# Fitting a nanobody to an arginine-rich helical surface

A surface that mixes arginines with exposed hydrophobic side chains poses two chemical problems at once: a binder must accommodate positive charge while covering the nonpolar patches beside it. The site considered here, on a GGDEF domain-containing protein from Pseudoxanthomonas, presents this mixture along its helices. All structures and binding outcomes below are a model's predictions about the interface, not measurements.

Target sequence: MMLFETRAPDAPRPAGPHDGAALAPLHAPLDDALHLLQADPGHSLADPGLARLTQAGLDRLFVAARRQADRSHQGILLLLDLLPLAQRADPATASRLVAGMARQLRHHLEDQQRWQALADNAAYYRDNRQVAERIAARLLRSDQRLPHAALH

Starting nanobody: QVQLQESGGGLVQAGGSLRLSCAASGNIFSIYEVGWYRQAPGKEREFVAGIFDDGDIEYADSVKGRFTISRDNAKNTVYLQMNSLKPEDTAVYYCAVLKKDTALGNVYLLYWGQGTQVTVSS

Co-folded model of the target and the binder:
């Protein structure tokens, strides 16, 4: 039981170019970064993904990764600001809140570091294209080197 | 995360030798390649030499026969022996590792040292 959706046959021409495509903050930065990392279907993210992005794709990945690093940084600052308030609760509640906040601080620190590394790599590949192409070619060759297929 | 410390740069006369070291510390898991790159003023950063996790070695054509990359796994250190140095070898030399990051979906990321200056006078 499948519905065929028929588009309105006289829909207006596809809209003219949207200037806002570069301006649209319509994605969460995480979703945009994940989409860019998977923009080459059929290859793993480890298989030369960054080097296959266009210069525009690398710019978008840089912006998205920087935004994610900034959001993690802001999460750290918020938790640090709330820590004195948590310590004013009764001892059992304070202990529970501080333990949870410590786990979240660790999570945000680790995420900030990963997002910053991704942003740095996007900038490096954008600015050092020959290096990026060398790395991509080497990774692709390694992926295609099968184990010595022993002929038994 | 992985941290890289280069050393061994300096001023040397043409025809001389230097040995660069790159010591890796911190998260050294899943390193696929340790390489040396260099950047002269006004030029793009270029590949010099690399050693892979399987022991395979690559050199740029401009340094073959003069430079030798090696590793000491017990010290987590990679060396670049540079012989018969020429003024055109003058550059900042960077150590870089290419390693896998599993939290971002098994992406290979490049991590750089801060660089060491090599100056070859005529």
């Amino acid at each position: 039981m499948m519905l065929f959706e028929t588009r309105a046959p006289d829909a207006p021409r596809p809209a003219g170019p949207h200037d806002g495509a570069a301006l649209a903050p319509l994605h969460a930065p995480l979703d945009d970064a994940l989409h860019l990392l998977q923009a080459d279907p059929g290859h793993s993210l480890a298989d030369p993904g960054l080097a296959r992005l266009t210069q525009a794709g690398l710019d978008r990945l840089f912006v998205a990764a920087r935004r994610q690093a900034d959001r993690s940084h802001q999460g750290i600052l918020l938790l640090l600001d709330l820590l004195p308030l948590a310590q004013r609760a009764d001892p059992a509640t304070a202990s529970r809140l501080v333990a949870g906040m410590a786990r979240q601080l660790r999570h945000h620190l680790e995420d900030q570091q990963r997002w910053q590394a991704l942003a740095d790599n996007a900038a490096y590949y954008r600015d050092n294209r020959q290096v990026a192409e060398r790395i991509a070619a080497r990774l692709l060759r390694s992926d295609q080197r099968l184990p010595h297929a022993a002929l038994h | 995360q992985v941290q890289l410390q280069e050393s061994g740069g300096g001023l040397v006369q043409a025809g001389g030798s230097l040995r660069l070291s790159c010591a890796a510390s911190g998260n050294i898991f899943s390193i696929y390649e340790v390489g040396w790159y260099r950047q002269a003023p006004g030029k793009e950063r270029e590949f010099v030499a690399g050693i892979f996790d399987d022991g395979d070695i690559e050199y740029a054509d401009s340094v073959k026969g003069r430079f030798t990359i090696s590793r000491d796994n017990a010290k987590n250190t990679v060396y670049l022996q540079m012989n018969s140095l020429k003024p055109e070898d003058t550059a900042v030399y960077y150590c870089a590792v290419l390693k896998k990051d599993t939290a971002l979906g098994n992406v290979y990321l490049l991590y750089w040292g801060q660089g060491t200056q090599v100056t070859v006078s005529s």

Numbering runs sequentially along each chain, without an antibody scheme. At the start, the nanobody's Glu33 in CDR1 and Asp54, Asp56 and Glu58 in CDR2 form salt bridges with target arginines, while CDR3 lies against target residues including Trp115, Leu118, Ile135 and Leu139. Each candidate is built from the best design so far, the incumbent, and compared with it.

## 1. V107I

There is reason to expect that V107I makes binding neither stronger nor weaker. Val107 in CDR3 has no steady target contact, whereas isoleucine, one carbon larger, reaches target Leu37. The added hydrophobic contact brings no clear benefit, and valine stays.

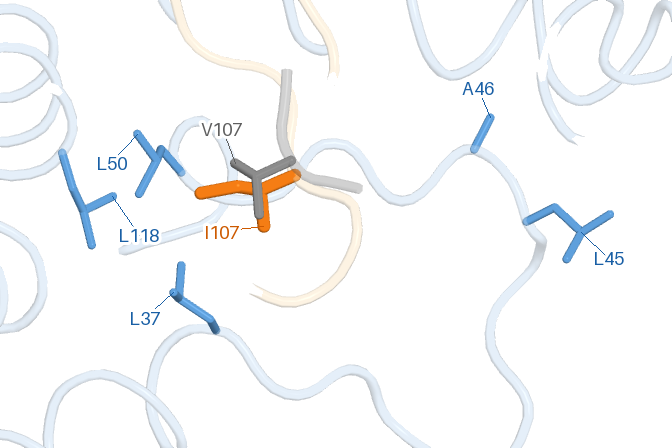
V107I near target Leu37, Leu50 and Leu118, with the old side chain gray, the new one orange and target residues blue. Throughout, dashed lines are the polar contacts of just the one model drawn; the discussion ignores those that don't recur across predictions.

## 2. Y32L

Next comes Y32L. Predicted verdict: neutral. In CDR1, Tyr32 rests against target Arg138, Leu139 and Ser142 and hydrogen-bonds to the serine. Leucine lacks both ring and hydroxyl and only grazes the latter two residues, which suggests that these contacts contribute little overall. The incumbent stands.

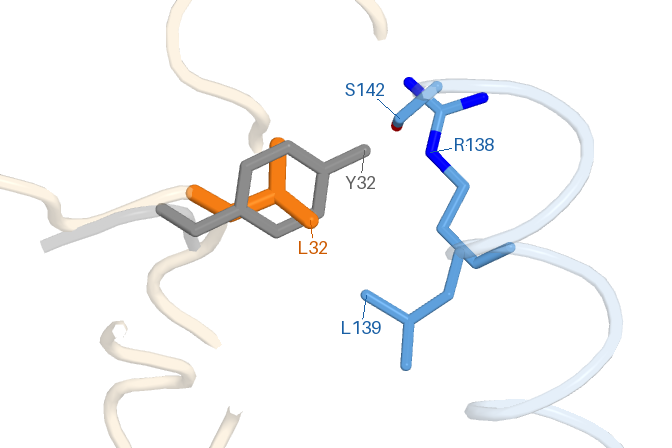
Y32L beside target Arg138, Leu139 and Ser142.

## 3. D56Q/E58Q/A103D

The D56Q/E58Q/A103D replacements reduce predicted affinity and are discarded. In CDR2, Asp56 forms a salt bridge with target Arg138, and Glu58 with target Arg134, Arg138 and Arg141. Neutral Gln56 hardly meets Arg138, and Gln58 keeps only a hydrogen bond to Arg134.

New salt bridges join binder Asp103 to target Arg114 and binder Asp54 to target Arg138. Losing two CDR2 charges plausibly outweighs these, although no replacement is tested alone.

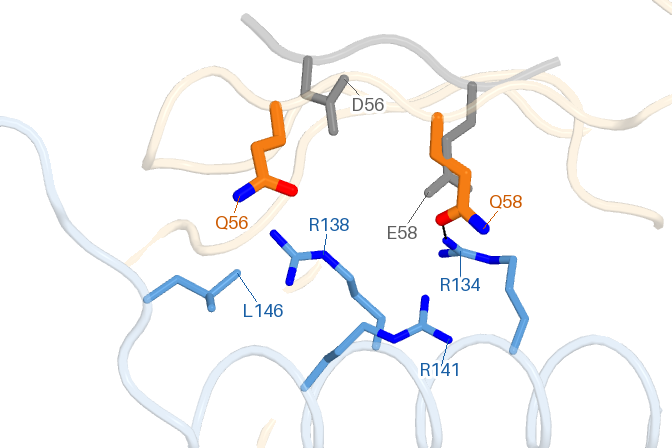
D56Q and E58Q with target Arg134, Arg138 and Arg141.

## 4. A103G

The A103G variant is predicted to bind no differently from the incumbent. Ala103 in CDR3 leans on target Arg114, and removing its methyl group leaves only a glancing contact. Binder Val107 meanwhile gains contact with target Leu50. The methyl group appears dispensable, but with nothing gained, alanine remains.

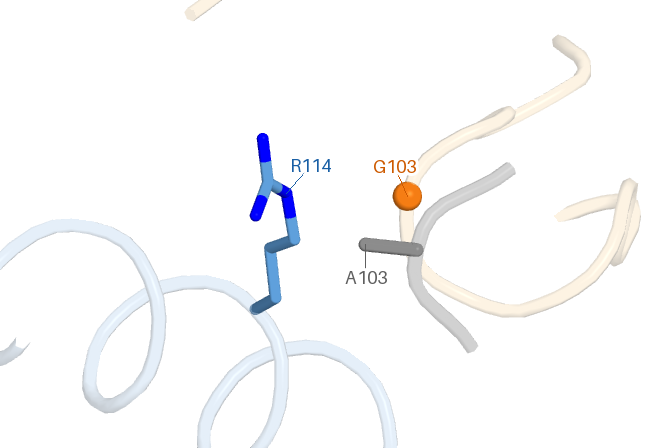
A103G next to target Arg114.

## 5. D54E/D101G/L110Y

As for D54E/D101G/L110Y, the nanobody ends up with far worse predicted binding, and the set is dropped. In the incumbent, Asp54 pairs with target Arg145, Asp101 brushes target Arg114, and Leu110 lies against target Ile135 while its backbone hydrogen-bonds to target Asn121.

The candidate cannot be placed reliably, so its contacts are unknown. Tyrosine might crowd the leucine's site, or glycine might loosen CDR3, but these possibilities cannot be separated.

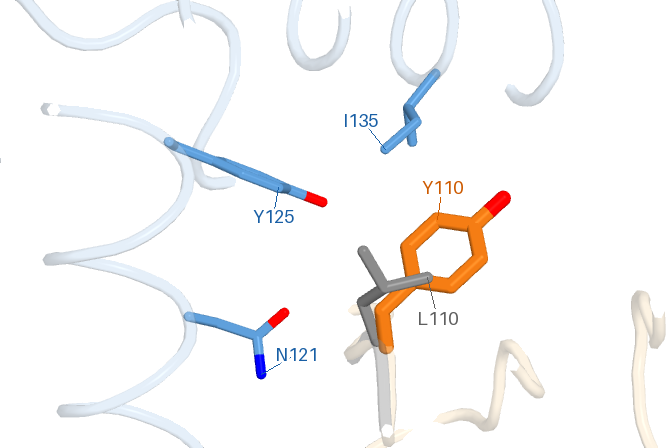
L110Y with target Asn121, Tyr125 and Ile135.

## 6. G105A

The G105A variant brings no predicted gain and no loss. Neither glycine nor alanine holds a steady target contact at this CDR3 position. Binder Leu109 picks up a contact with target Leu50, but that is not enough to displace the incumbent.

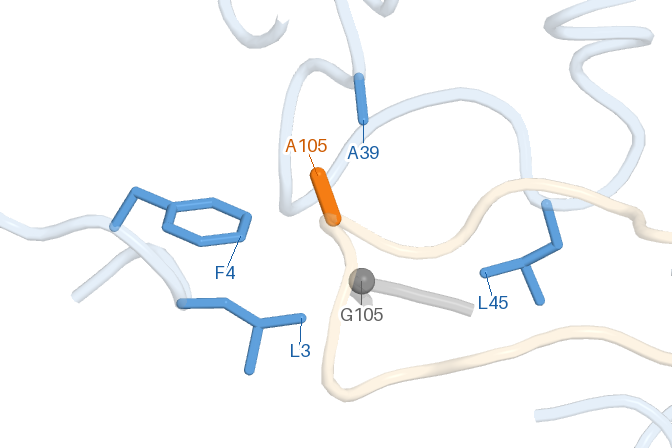
G105A with target Leu3, Phe4, Ala39 and Leu45.

## 7. L104F/Y108F/L109P

There is reason to expect that L104F/Y108F/L109P makes binding much weaker, so it is set aside. All three original CDR3 residues touch the target: Leu104 meets its Arg114, Trp115 and Leu118, Tyr108 its Leu139, and Leu109 its Asn121.

No dependable bound arrangement emerges for the candidate. Proline may distort the backbone beside binder Leu110 and its hydrogen bond, or phenylalanine may be too bulky at position 104. Both explanations remain conjecture.

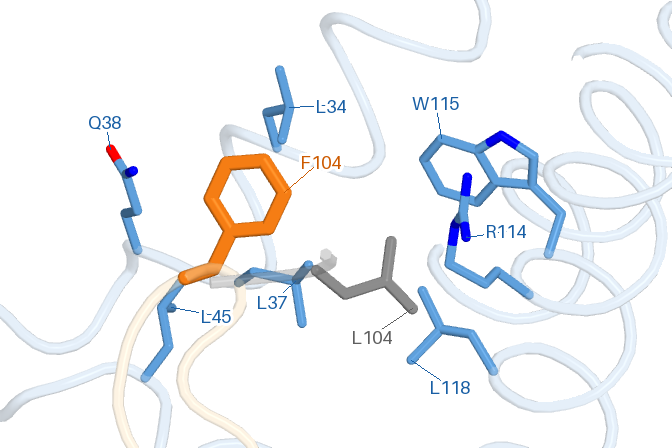
L104F, with the variant laid onto the incumbent's pose, near target Leu37, Arg114, Trp115 and Leu118.

## 8. D54N

The candidate is D54N. Predicted verdict: neutral. Turning this CDR2 carboxylate into an amide removes its salt bridge with target Arg145, leaving faint contacts with that residue and target Arg138. Binder Tyr32 gains a hydrogen bond to Arg138, which may compensate. Asp54 stays, although its charge seems unnecessary in this design.

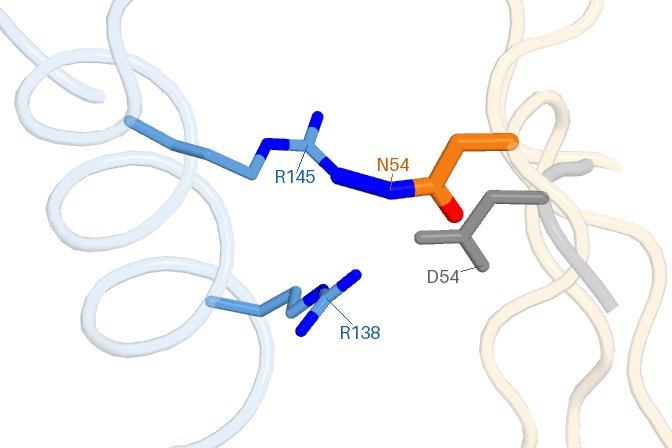
D54N near target Arg138 and Arg145.

## 9. I28T/F52W/T102P

The I28T/F52W/T102P replacements enhance predicted affinity, and all three enter the new incumbent. In CDR2, Phe52 lies against target Arg138, and the larger tryptophan ring covers target Leu139 as well. An indole suits such a boundary because it can pack against both arginine and aliphatic side chains. Binder positions 28 in CDR1 and 102 in CDR3 make no steady target contact before or after.

The pose also shifts. Framework Arg45 gains a backbone hydrogen bond to target Tyr124, binder Asp54 pairs with target Arg138, and binder Val107 meets target Leu50, while binder Tyr32 stops packing against target Ser142. This candidate alone cannot show which replacement matters.

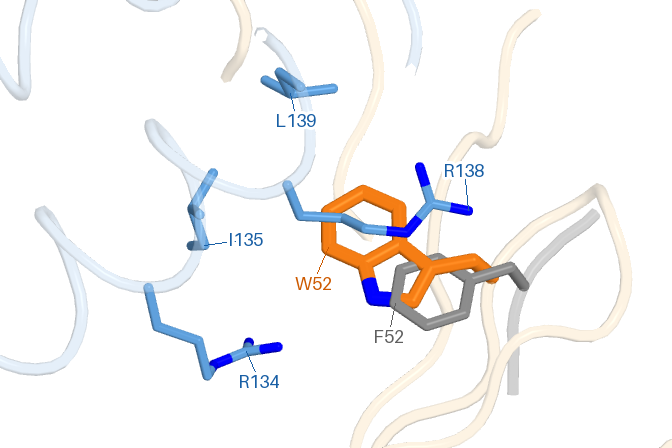
F52W with target Arg134, Ile135, Arg138 and Leu139.

## 10. A103E/L104V/Y108M

The A103E/L104V/Y108M variant is about level with the incumbent in computed binding and is not adopted. In CDR3, Glu103 rests on target Arg114 as alanine does, without a salt bridge. Val104 keeps target Arg114 but exchanges Trp115 for Leu118. Binder Tyr108 now touches target Ala46, Asp47 and Leu139, of which methionine retains only the last.

Elsewhere, binder Val107 and Leu110 gain target Leu37 and Tyr125, respectively. Binder Leu98 leaves target Ile135, and the incumbent's salt bridge from Asp101 to target Arg114 breaks. These gains and losses may cancel.

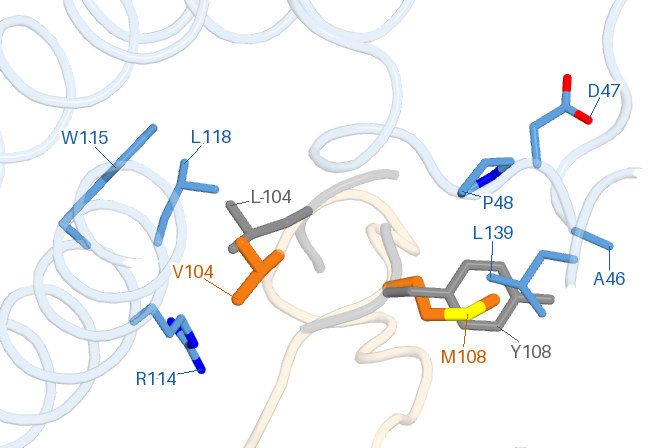
L104V and Y108M with target Ala46, Asp47, Arg114, Trp115, Leu118 and Leu139.

## 11. N106Q

As for N106Q, the nanobody is expected to bind about as well as before. Asn106 in CDR3 only skims target Ala46, and the longer glutamine finds no steady partner. As the pose shifts, binder Leu110 gains target Tyr125 and binder Tyr108 loses target Asp47. Asparagine is retained.

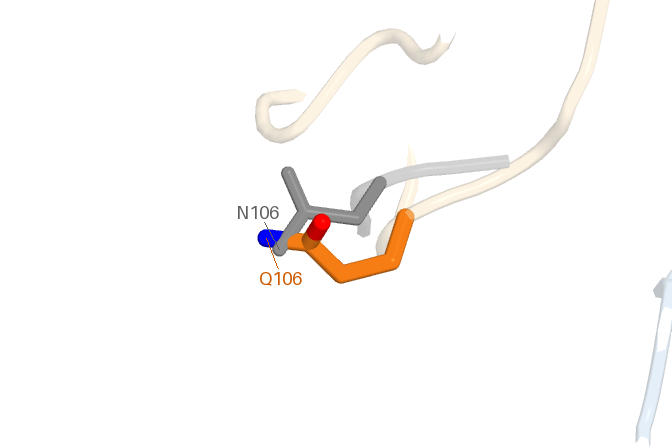
N106Q, with no target residue close enough to be drawn.

## 12. L104V

The L104V variant is one to drop: it is predicted to bind worse. The shorter, beta-branched valine touches target Trp115 and Leu118, where leucine touches Arg114 and Trp115. Binder Asp101 loses its salt bridge to target Arg114, and binder Val107 leaves target Leu50.

Leucine may seat this stretch of CDR3 better. Valine also appears in the neutral candidate 10, so the accompanying replacements there presumably offset its cost.

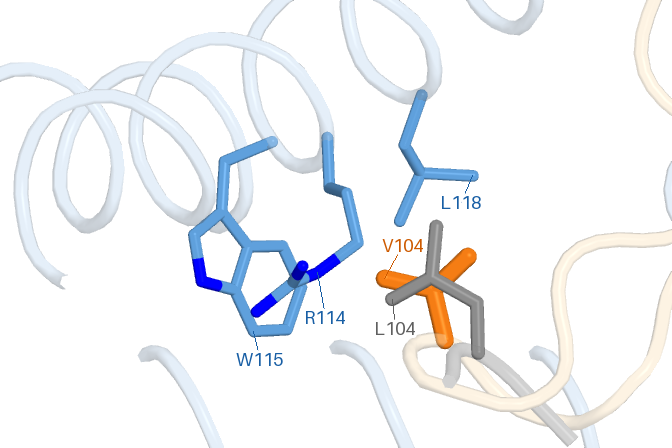
L104V beside target Arg114, Trp115 and Leu118.

## 13. Y108E/L110H/Y111K

There is reason to expect that Y108E/L110H/Y111K weakens binding, so the incumbent stays. In CDR3, Glu108 retains target Leu139 but loses Ala46 and Asp47. His110 preserves the backbone bond to target Asn121 and contact with Ile135, while trading target Tyr124 for packing and a hydrogen bond with Tyr125. Lys111 loses the tyrosine's contact with target Ala117.

The shifted pose brings binder Trp52 against target Ile135 and binder Leu109 against target Leu50. Even so, three polar side chains probably suit this largely nonpolar surface poorly, though their individual costs are unknown.

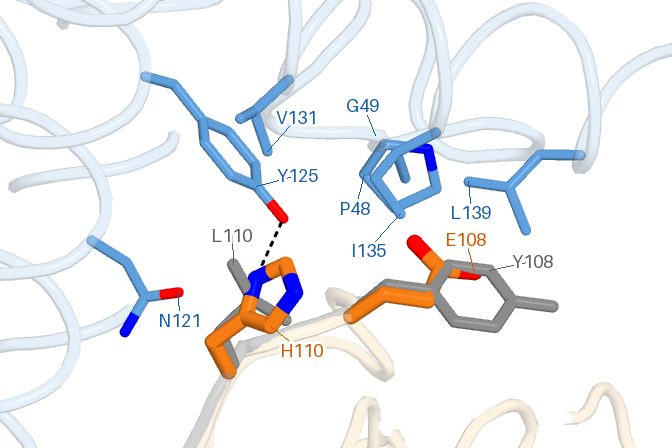
Y108E and L110H with target Asn121, Tyr125, Ile135 and Leu139.

## 14. W52F

The reversal W52F is assessed alone. Predicted verdict: loss. Phenylalanine keeps target Arg138 but no longer reaches Leu139. The pose shifts, breaking the bond between binder Arg45 and target Tyr124 and separating binder Tyr108 from target Asp47, while binder Tyr32 and Leu110 gain some packing.

Because binder Thr28 and Pro102 are unchanged, this comparison isolates a benefit of tryptophan, perhaps through its broader ring and the pose it supports. Trp52 stays.

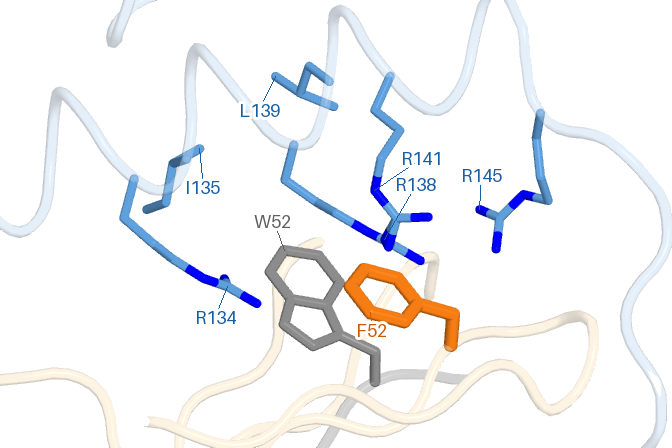
W52F with target Arg134, Ile135, Arg138 and Leu139.

## 15. Y108P

The Y108P replacement enhances predicted affinity and is carried forward. Proline gives up the tyrosine's contacts with target Ala46 and Asp47, keeps target Leu139, and comes with a shift in pose. The contacts alone do not explain the gain. Proline restricts backbone rotation and may hold CDR3 in a favorable shape while still offering a nonpolar face to the target.

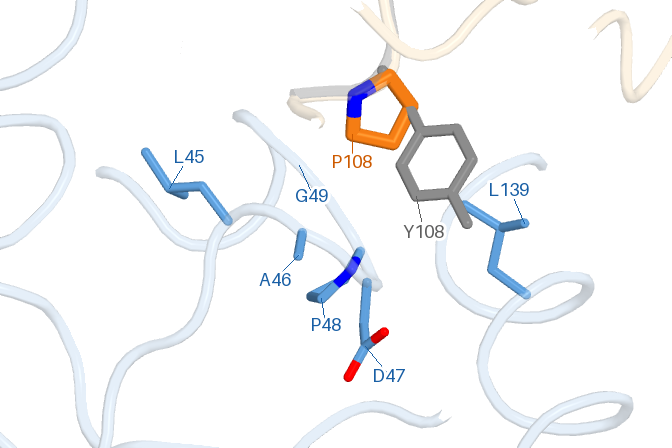
Y108P near target Ala46, Asp47, Pro48 and Leu139.

## 16. N106G

The N106G variant is no different from the new incumbent in modelled binding. Neither residue makes a steady target contact, so removing this CDR3 side chain appears to cost the interface nothing. The incumbent is unchanged.

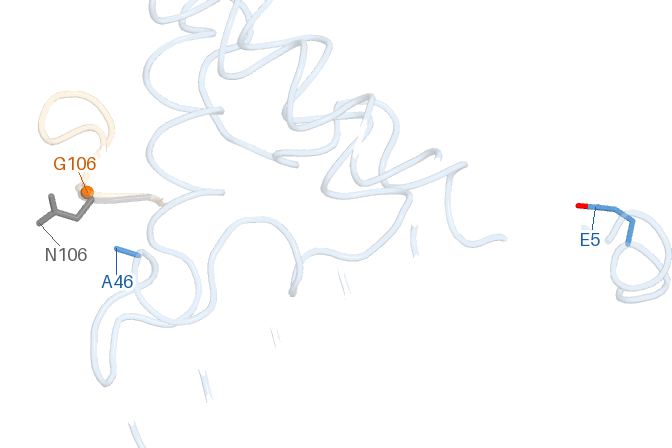
N106G with target Glu5 and Ala46.

## 17. S30R/A103G/N106G

As for S30R/A103G/N106G, predicted binding ends up about where it was, and the set is not adopted. Binder positions 30 in CDR1 and 106 in CDR3 lack steady target contacts in either form, while Gly103 loosens the contact with target Arg114. Binder Val107 gains target Gly49, and binder Leu109 gains target Ala117. Binder Trp52 loses target Leu139, a hint that this single contact may not fully explain the tryptophan's value.

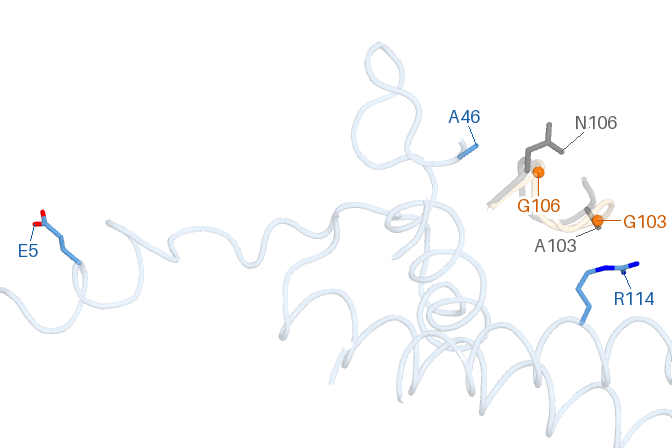
A103G and N106G with target Glu5, Ala46 and Arg114.

## The resulting design

The best design carries I28T/F52W/T102P/Y108P. Its predicted binding is far better than that of the starting nanobody, with moderate confidence in the modelled interface.

Final sequence: QVQLQESGGGLVQAGGSLRLSCAASGNTFSIYEVGWYRQAPGKEREFVAGIWDDGDIEYADSVKGRFTISRDNAKNTVYLQMNSLKPEDTAVYYCAVLKKDPALGNVPLLYWGQGTQVTVSS

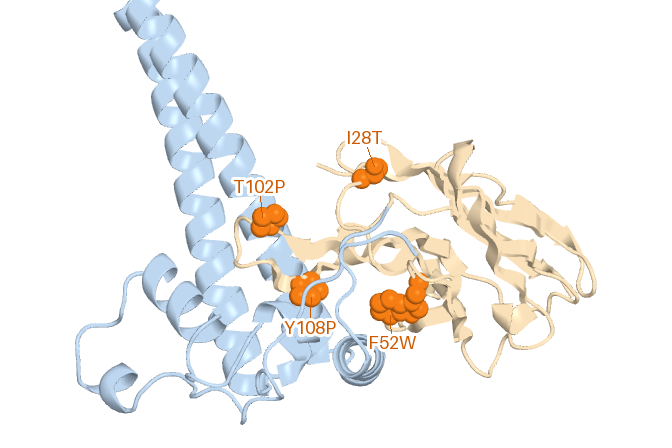
The whole final complex, with the target pale blue, the binder pale orange and side chains that differ from the start as orange spheres.

## What this target wants from a binder

The predictions favor acidic and aromatic side chains around the target's arginines. Binder Glu33 and Glu58 pair with target Arg134, which framework Tyr37 and Phe47 also contact. Binder Asp54 and Asp56 pair with target Arg138, against which tryptophan is preferred to phenylalanine at binder position 52.

Along CDR3, they favor mostly nonpolar side chains: Leu104 on target Trp115 and Leu118, Pro108 on target Leu139, Leu98 and Leu110 on target Ile135, and Tyr111 on target Ala117. Backbone hydrogen bonds from binder Leu110 to target Asn121 and from binder Arg45 to target Tyr124 accompany this packing. The replacements tried at binder positions 32, 105, 106 and 107 make little difference.

The predictions argue against shortening binder Leu104 to valine on its own. Evidence from combined replacements also cautions against neutralizing Asp56 and Glu58 together, making positions 108, 110 and 111 polar at once, or introducing aromatic bulk at 104 or 110. Proline needs judging position by position: it is favored at 108, yet belongs to a strongly disfavored combination at 109.